# Binder design against a Burkholderiales sacsin N-terminal ATP-binding-like domain-containing protein

Our target's sequence: MASNYEGICEENRESYGTKGAQKSGKLAAGLYDDRTHFIFELLQNAEDALGRRGDWHGSRKVAFTLKPTRLTLSHFGKPFDEADVRSVCDIAESTKNESSIGRFGLGFKSVYTVTDLPEIHSGDEDFAIENYVFPKRLERSARAANETQIILPLKPGDTSAAQDITAGFRHLGPGALLFLRHIDEINWSVEGGASGFYLRTPPKRSDPMSSSSR

Our starting minibinder: LKWKYFVIPNDNPEKAFEGLEEVKKYKEDNPDVIVIVYMEAPIGDPELMAAKERIRQELRKMVN

Predicted complex (target, then binder):
Amino acid sequence: MASNYEGICEENRESYGTKGAQKSGKLAAGLYDDRTHFIFELLQNAEDALGRRGDWHGSRKVAFTLKPTRLTLSHFGKPFDEADVRSVCDIAESTKNESSIGRFGLGFKSVYTVTDLPEIHSGDEDFAIENYVFPKRLERSARAANETQIILPLKPGDTSAAQDITAGFRHLGPGALLFLRHIDEINWSVEGGASGFYLRTPPKRSDPMSSSSR
Amino acid sequence: LKWKYFVIPNDNPEKAFEGLEEVKKYKEDNPDVIVIVYMEAPIGDPELMAAKERIRQELRKMVN
Repeated sequence: MASNYEGICEENRESYGTKGAQKSGKLAAGLYDDRTHFIFELLQNAEDALGRRGDWHGSRKVAFTLKPTRLTLSHFGKPFDEADVRSVCDIAESTKNESSIGRFGLGFKSVYTVTDLPEIHSGDEDFAIENYVFPKRLERSARAANETQIILPLKPGDTSAAQDITAGFRHLGPGALLFLRHIDEINWSVEGGASGFYLRTPPKRSDPMSSSSR
Repeated sequence: LKWKYFVIPNDNPEKAFEGLEEVKKYKEDNPDVIVIVYMEAPIGDPELMAAKERIRQELRKMVN
């Protein structure tokens, strides 16, 4: 069942006000020198979502698809619930060691370096985030069962974003997978350009699909 | 079709190989390393998708 987006908007308007919400988004976007840092943050969010699945036998892949006007991330971690909706819509805190922002924290706000209106389609949730803190209902996306889609429409007139994001995919390096325990494959594609992937060896002693249980 | 094999021996330092057989030999001598394979190709190249599945199977063999 989808969250009550209108109720969340009312709560956030009362808690943050319109000016507070805008200031929070601008501060979070200003924390990152590298406009493509959000790629690592989205990978970490997918990693955490896969970690919350427990005994998961489905896909552990993450896919980035870049089109001229938008970027889509797909993964199969635990779907968004209301706590997740509230978390990505929370006002950002400055660099203090504060965990009140929930599972997504300041890291998700890094997407605002490339988008003004992120969309999330996950489980029963289908919403855009207006003004950093206001979830607004969208129609359900076409997606696979258990798929989460995060869609980042690129800022209008930002002619370098696609090139910067493409370079970001190539610069992930082996470090992107080294510190992840649940993601085992990262795929990326650029419409009209190239595509690529990173794959890693499975953990030596924790092979969840031992030869006897396939 | 471009590819690279990265080997991360105990967090330090990265070592890159151009061939799977060299990586297999290194993994035999250093069983705790993590192997990460990167490949890219022009969009839609069917060889990339086929290579991904072959490489996935090879990586599984390295730990079994």

Every structure and binding effect here was computed, not measured.

## 1. Candidate R60M

R60M was likely a wash. In the binder's second helix, arginine had only grazed target P202, and methionine found no lasting partner. Little seemed to depend on this charge, and the starting design remained our baseline.

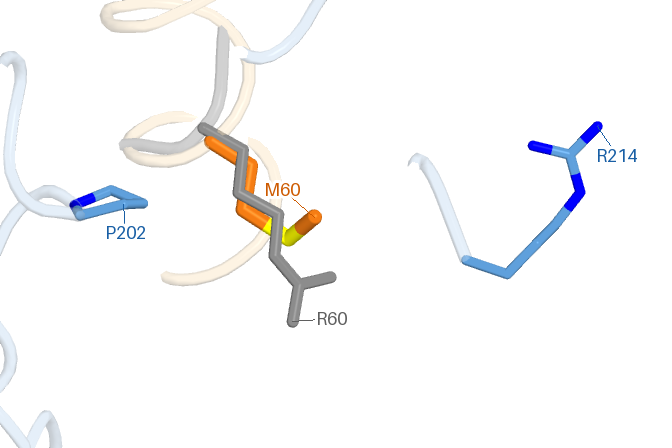
R60M near target P202 and R214, with the old side chain gray, the new one orange and target residues blue. Only one of the repeated predictions is pictured each time, with dashes for its possible hydrogen bonds; the text goes by what most predictions agree on, which may be fewer bonds.

## 2. Candidate E14M

The E14M mutation spared predicted affinity. Both side chains reached from the first helix to target P174, so a greasier neighbor for that proline brought no evident benefit. Binder D32 also gained a salt bridge to target K204, but we kept the baseline.

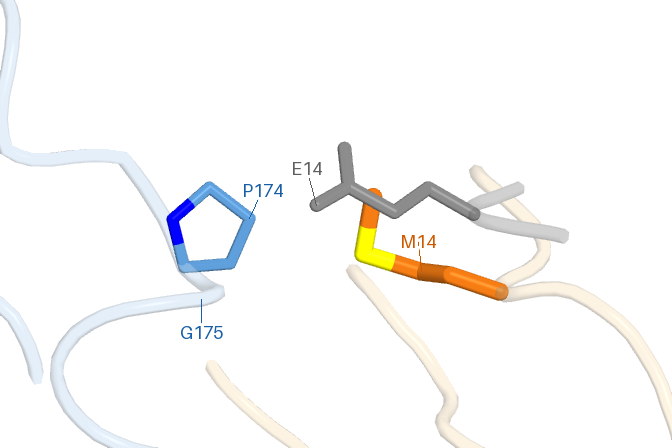
E14M beside target P174 and G175.

## 3. Candidate D32E

Relative to the baseline, D32E did not alter the modelled association. The longer acid turned a glancing loop contact with target K204 into a salt bridge, while binder K52 lost touch with target L199. Water competes for exposed charges, which may explain why the bridge earned no advantage.

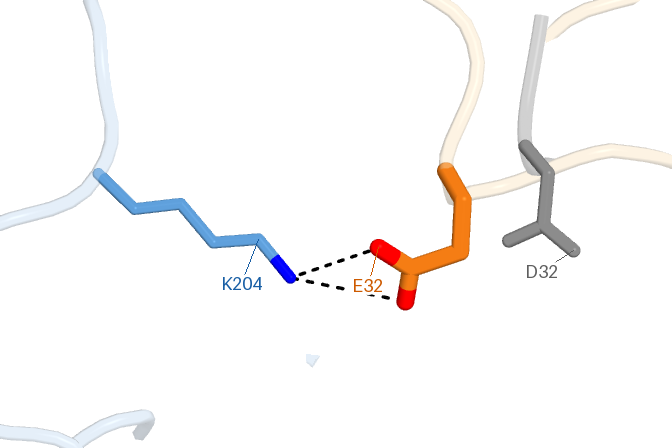
D32E with target K204.

## 4. Candidate A41I

For A41I, the model expected binding to fall. This second-strand position kept its backbone hydrogen bond to target S195, and isoleucine reached F197. But binder I43 lost its hydrogen bond to target G193 and its contact with A194, and binder L48 left F197. The added bulk may have pried this end of the interface apart.

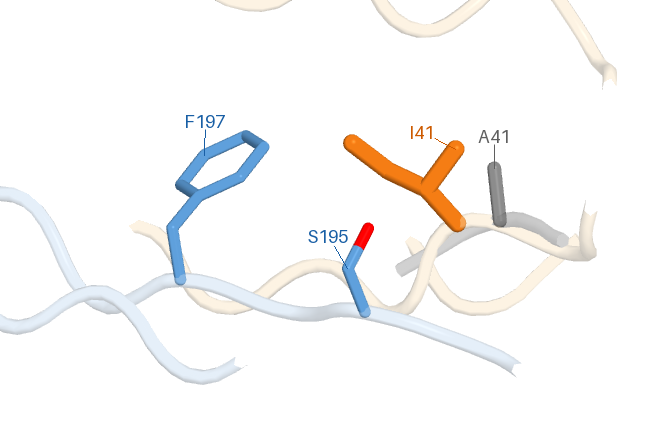
A41I against target S195 and F197.

## 5. Candidate F6P/M39D/I55M

F6P/M39D/I55M was likely a setback. First-strand position 6 lost target P174, and helical position 55 lost L199. D39 kept the backbone bond to target F197 but placed a charge against its ring.

The binder shifted, gaining hydrogen bonds to target T201, P202 and K204 and losing the one to G193. Proline in a strand and an acid in a greasy spot were both plausible culprits, but we could not separate the replacements.

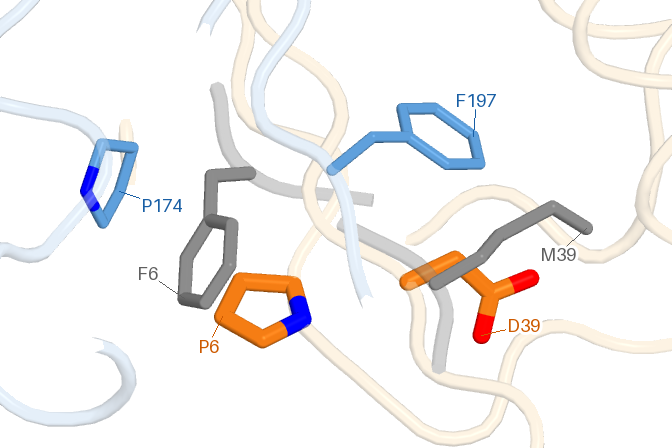
M39D and F6P with target F197 and P174.

## 6. Candidate I55F

The I55F mutation left predicted affinity about where it was. This second-helix position traded target L199 for F197, apparently one hydrophobic contact for another of similar worth. The baseline stood.

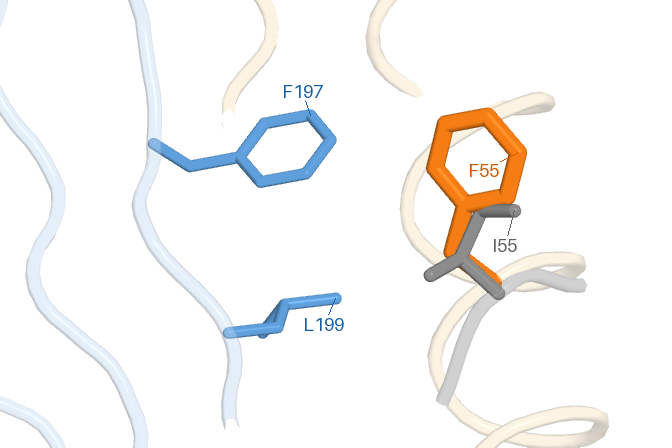
I55F near target F197 and L199.

## 7. Candidate R60Q

Compared with the baseline, R60Q did not change the computed association. Glutamine merely brushed target P202, as arginine had. Like methionine earlier, it suggested a tolerant position in this pose.

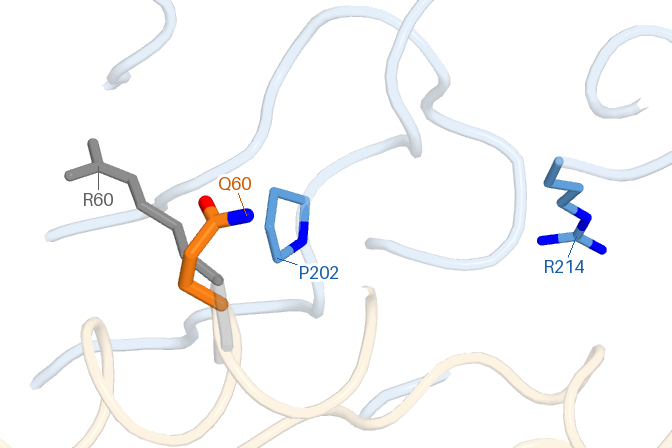
R60Q near target P202 and R214.

## 8. Candidate N12T/I34L/M62F

For N12T/I34L/M62F, the model expected binding to hold. Loop position 12 had no stable target partner either way, and helical position 62 still rested on target T201. On the second strand, leucine 34 settled against target L178 and R200, which isoleucine had only skimmed. That closer fit did not lift the combination, so we still had our starting design.

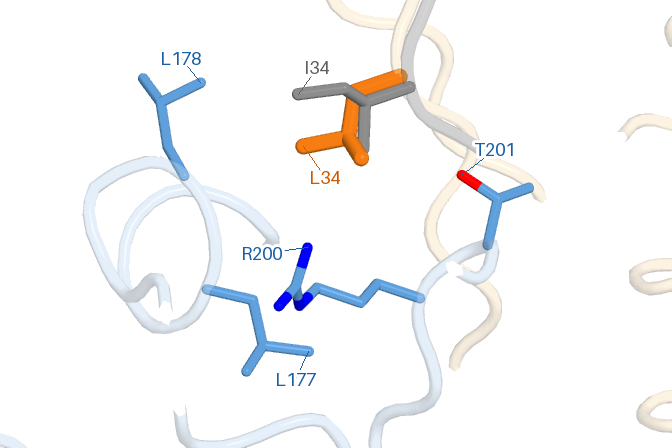
I34L among target L177, L178, R200 and T201.

## 9. Candidate K27I/I34L/V37T

K27I/I34L/V37T was likely an improvement, and it became the baseline. First-helix position 27 made no lasting target contact before or after. L34 leaned on target R200, and T37 retained valine's backbone bond to L199. Meanwhile, binder V35 lost some of its hold on target T201, and binder I36 left R200.

Those contacts did not explain the gain. We had just seen I34L in a neutral combination, and no single replacement could take the credit.

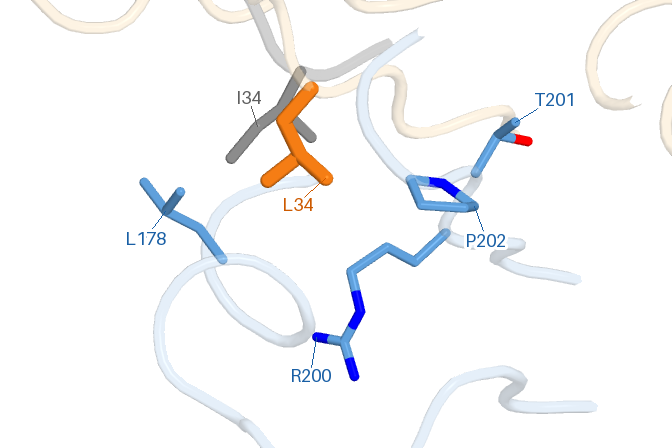
I34L with target L178, R200, T201 and P202.

## 10. Candidate M39F

The M39F mutation compromised predicted affinity. Both residues bonded through the backbone to target F197 and lay against it. Binder I55 and V63 even gained contacts, with target L199 and P203 respectively. Perhaps a rigid ring fitted less comfortably than flexible methionine, but the contacts gave no clear answer.

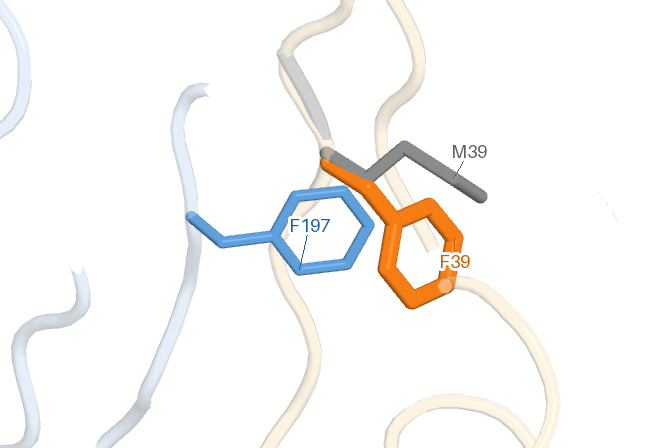
M39F against target F197.

## 11. Candidate I36E

Relative to the baseline, I36E weakened the modelled association. Isoleucine had reached from the second strand into a hydrophobic patch of target P174, L177 and L178. Glutamate lost the first two, touched G175, and hydrogen-bonded to the backbone of G175, A176 and L177. Those bonds, and small gains elsewhere, probably could not repay the cost of putting a charge in that patch.

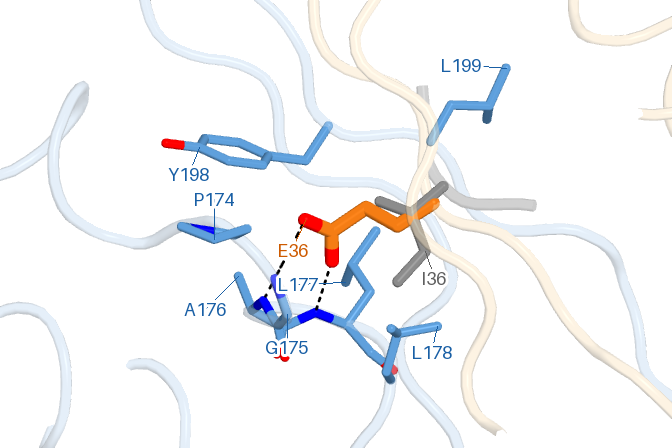
I36E beside target P174 through L178, Y198 and L199.

## 12. Candidate T37A

For T37A, the model expected binding to drop. The backbone bond to target L199 survived, while nearby contacts reshuffled: binder I36, for example, traded target L178 for R200. Threonine and the original valine are both beta-branched and favor strands, so alanine may have supported the pairing less well.

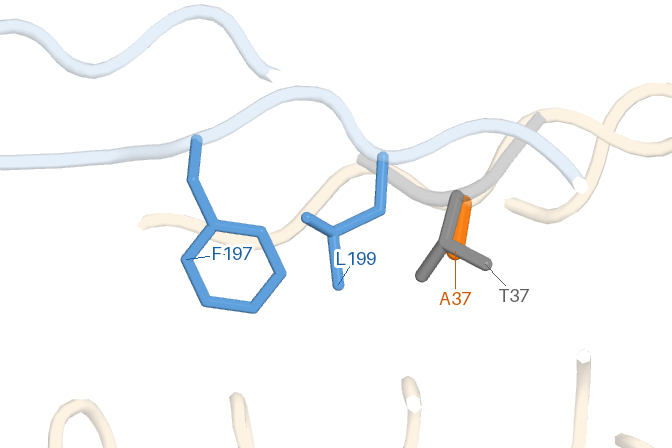
T37A near target F197 and L199.

## 13. Candidate L34W/I36M/R56N

L34W/I36M/R56N was likely a major setback. Tryptophan spread along target R200 through P203, and methionine exchanged L178 for R200. In the second helix, asparagine escaped the like charge of target K61, but gave up arginine's salt bridge to E185 and most of its contact with L199. That lost bridge may have mattered, though crowding by tryptophan or a poorer fit at 36 could also have contributed.

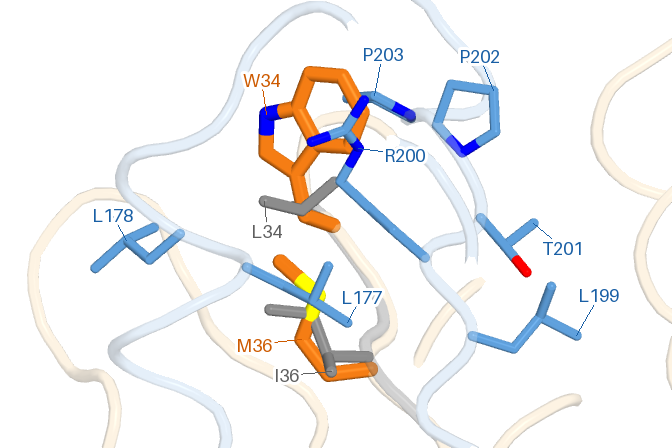
L34W and I36M with target L177, L178 and L199 through P203.

## 14. Candidate I8V

The I8V mutation reduced predicted affinity. This loop residue touched target L178 in both forms. Valine is one carbon smaller and may have covered the leucine less fully, although the contacts themselves showed no difference.

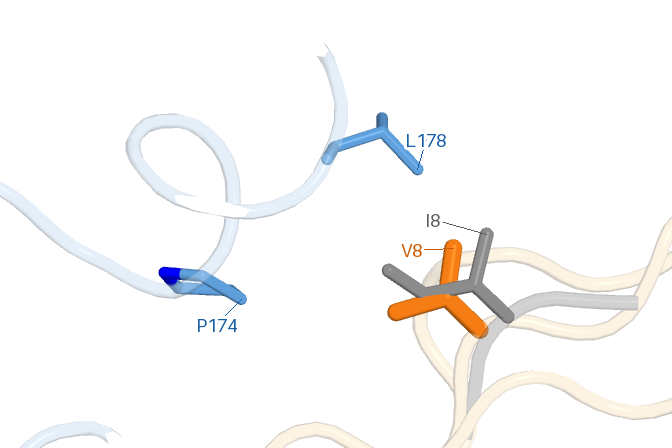
I8V near target P174 and L178.

## 15. Candidate V7E

Relative to the baseline, V7E strengthened the computed association, and we carried it forward. Neither side chain at this first-strand position engaged the target, but the binder repositioned. Its W3 now met target P174 and L178, and its I27 reached T201. In exchange, binder I43 left target G192, and binder L48 left S195 and F197.

The benefit was presumably indirect, with glutamate favoring an arrangement that brought tryptophan onto the hydrophobic patch.

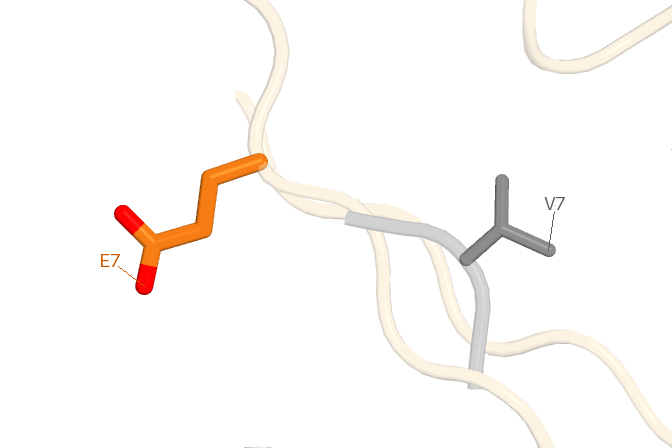
V7E with the old binder laid onto the new pose, and no target residue close enough to draw.

## 16. Candidate D11E/M39F/K52L

For D11E/M39F/K52L, the model expected binding to hold steady. Loop position 11 stayed out of the interface, and F39 kept methionine's interactions with target F197. Helical L52 lost lysine's hydrogen bond to target S195 but still touched S195 and F197. M39F alone had been unfavorable, so its companions or the new pose may have offset it. We kept the baseline.

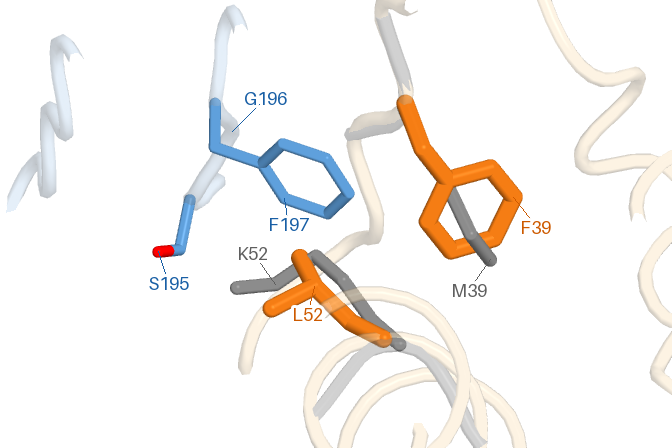
K52L and M39F beside target S195, G196 and F197.

## What this target wants from a binder

Our best design carried V7E/K27I/I34L/V37T. It had a confidently modelled interface and was predicted to bind far better than the start.

Its sequence: LKWKYFEIPNDNPEKAFEGLEEVKKYIEDNPDVLVITYMEAPIGDPELMAAKERIRQELRKMVN

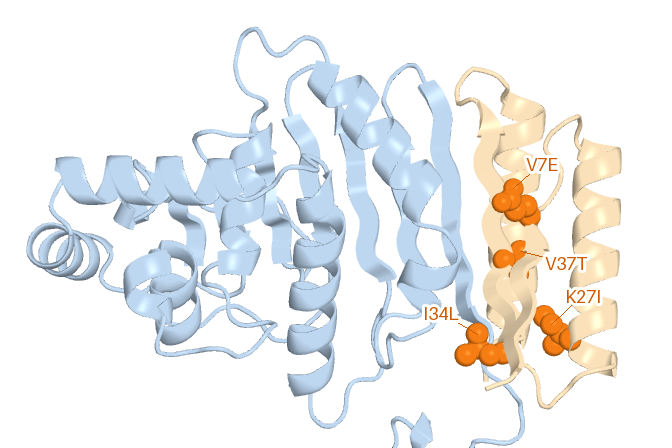
The final complex, with the target pale blue, the binder pale orange and side chains that differ from the start as orange spheres.

Above all, the predictions favored strand pairing. Binder V35, T37, M39 and A41 made backbone bonds to target T201, L199, F197 and S195, extended at either end by binder P31 to target K204 and binder I43 to target G193. Along that strand, they preferred a beta-branched residue at 37, methionine at 39 and a small side chain at 41.

They also favored hydrophobic cover. Binder W3 and I36 lay over target P174 and L178, while binder L59 covered target F197 and L199. Salt bridges joined binder E40 to target R170, binder R56 to target E185 and, in the final pose, binder R60 to target D184 and E185, though none was tested alone in that pose. Glutamate at binder position 7 helped without touching the target.

The predictions argued against a charge at binder position 36, extra bulk at 41, alanine at 37 and, in the earlier pose, trimming I8. Extra contacts alone were no guarantee of better predicted binding.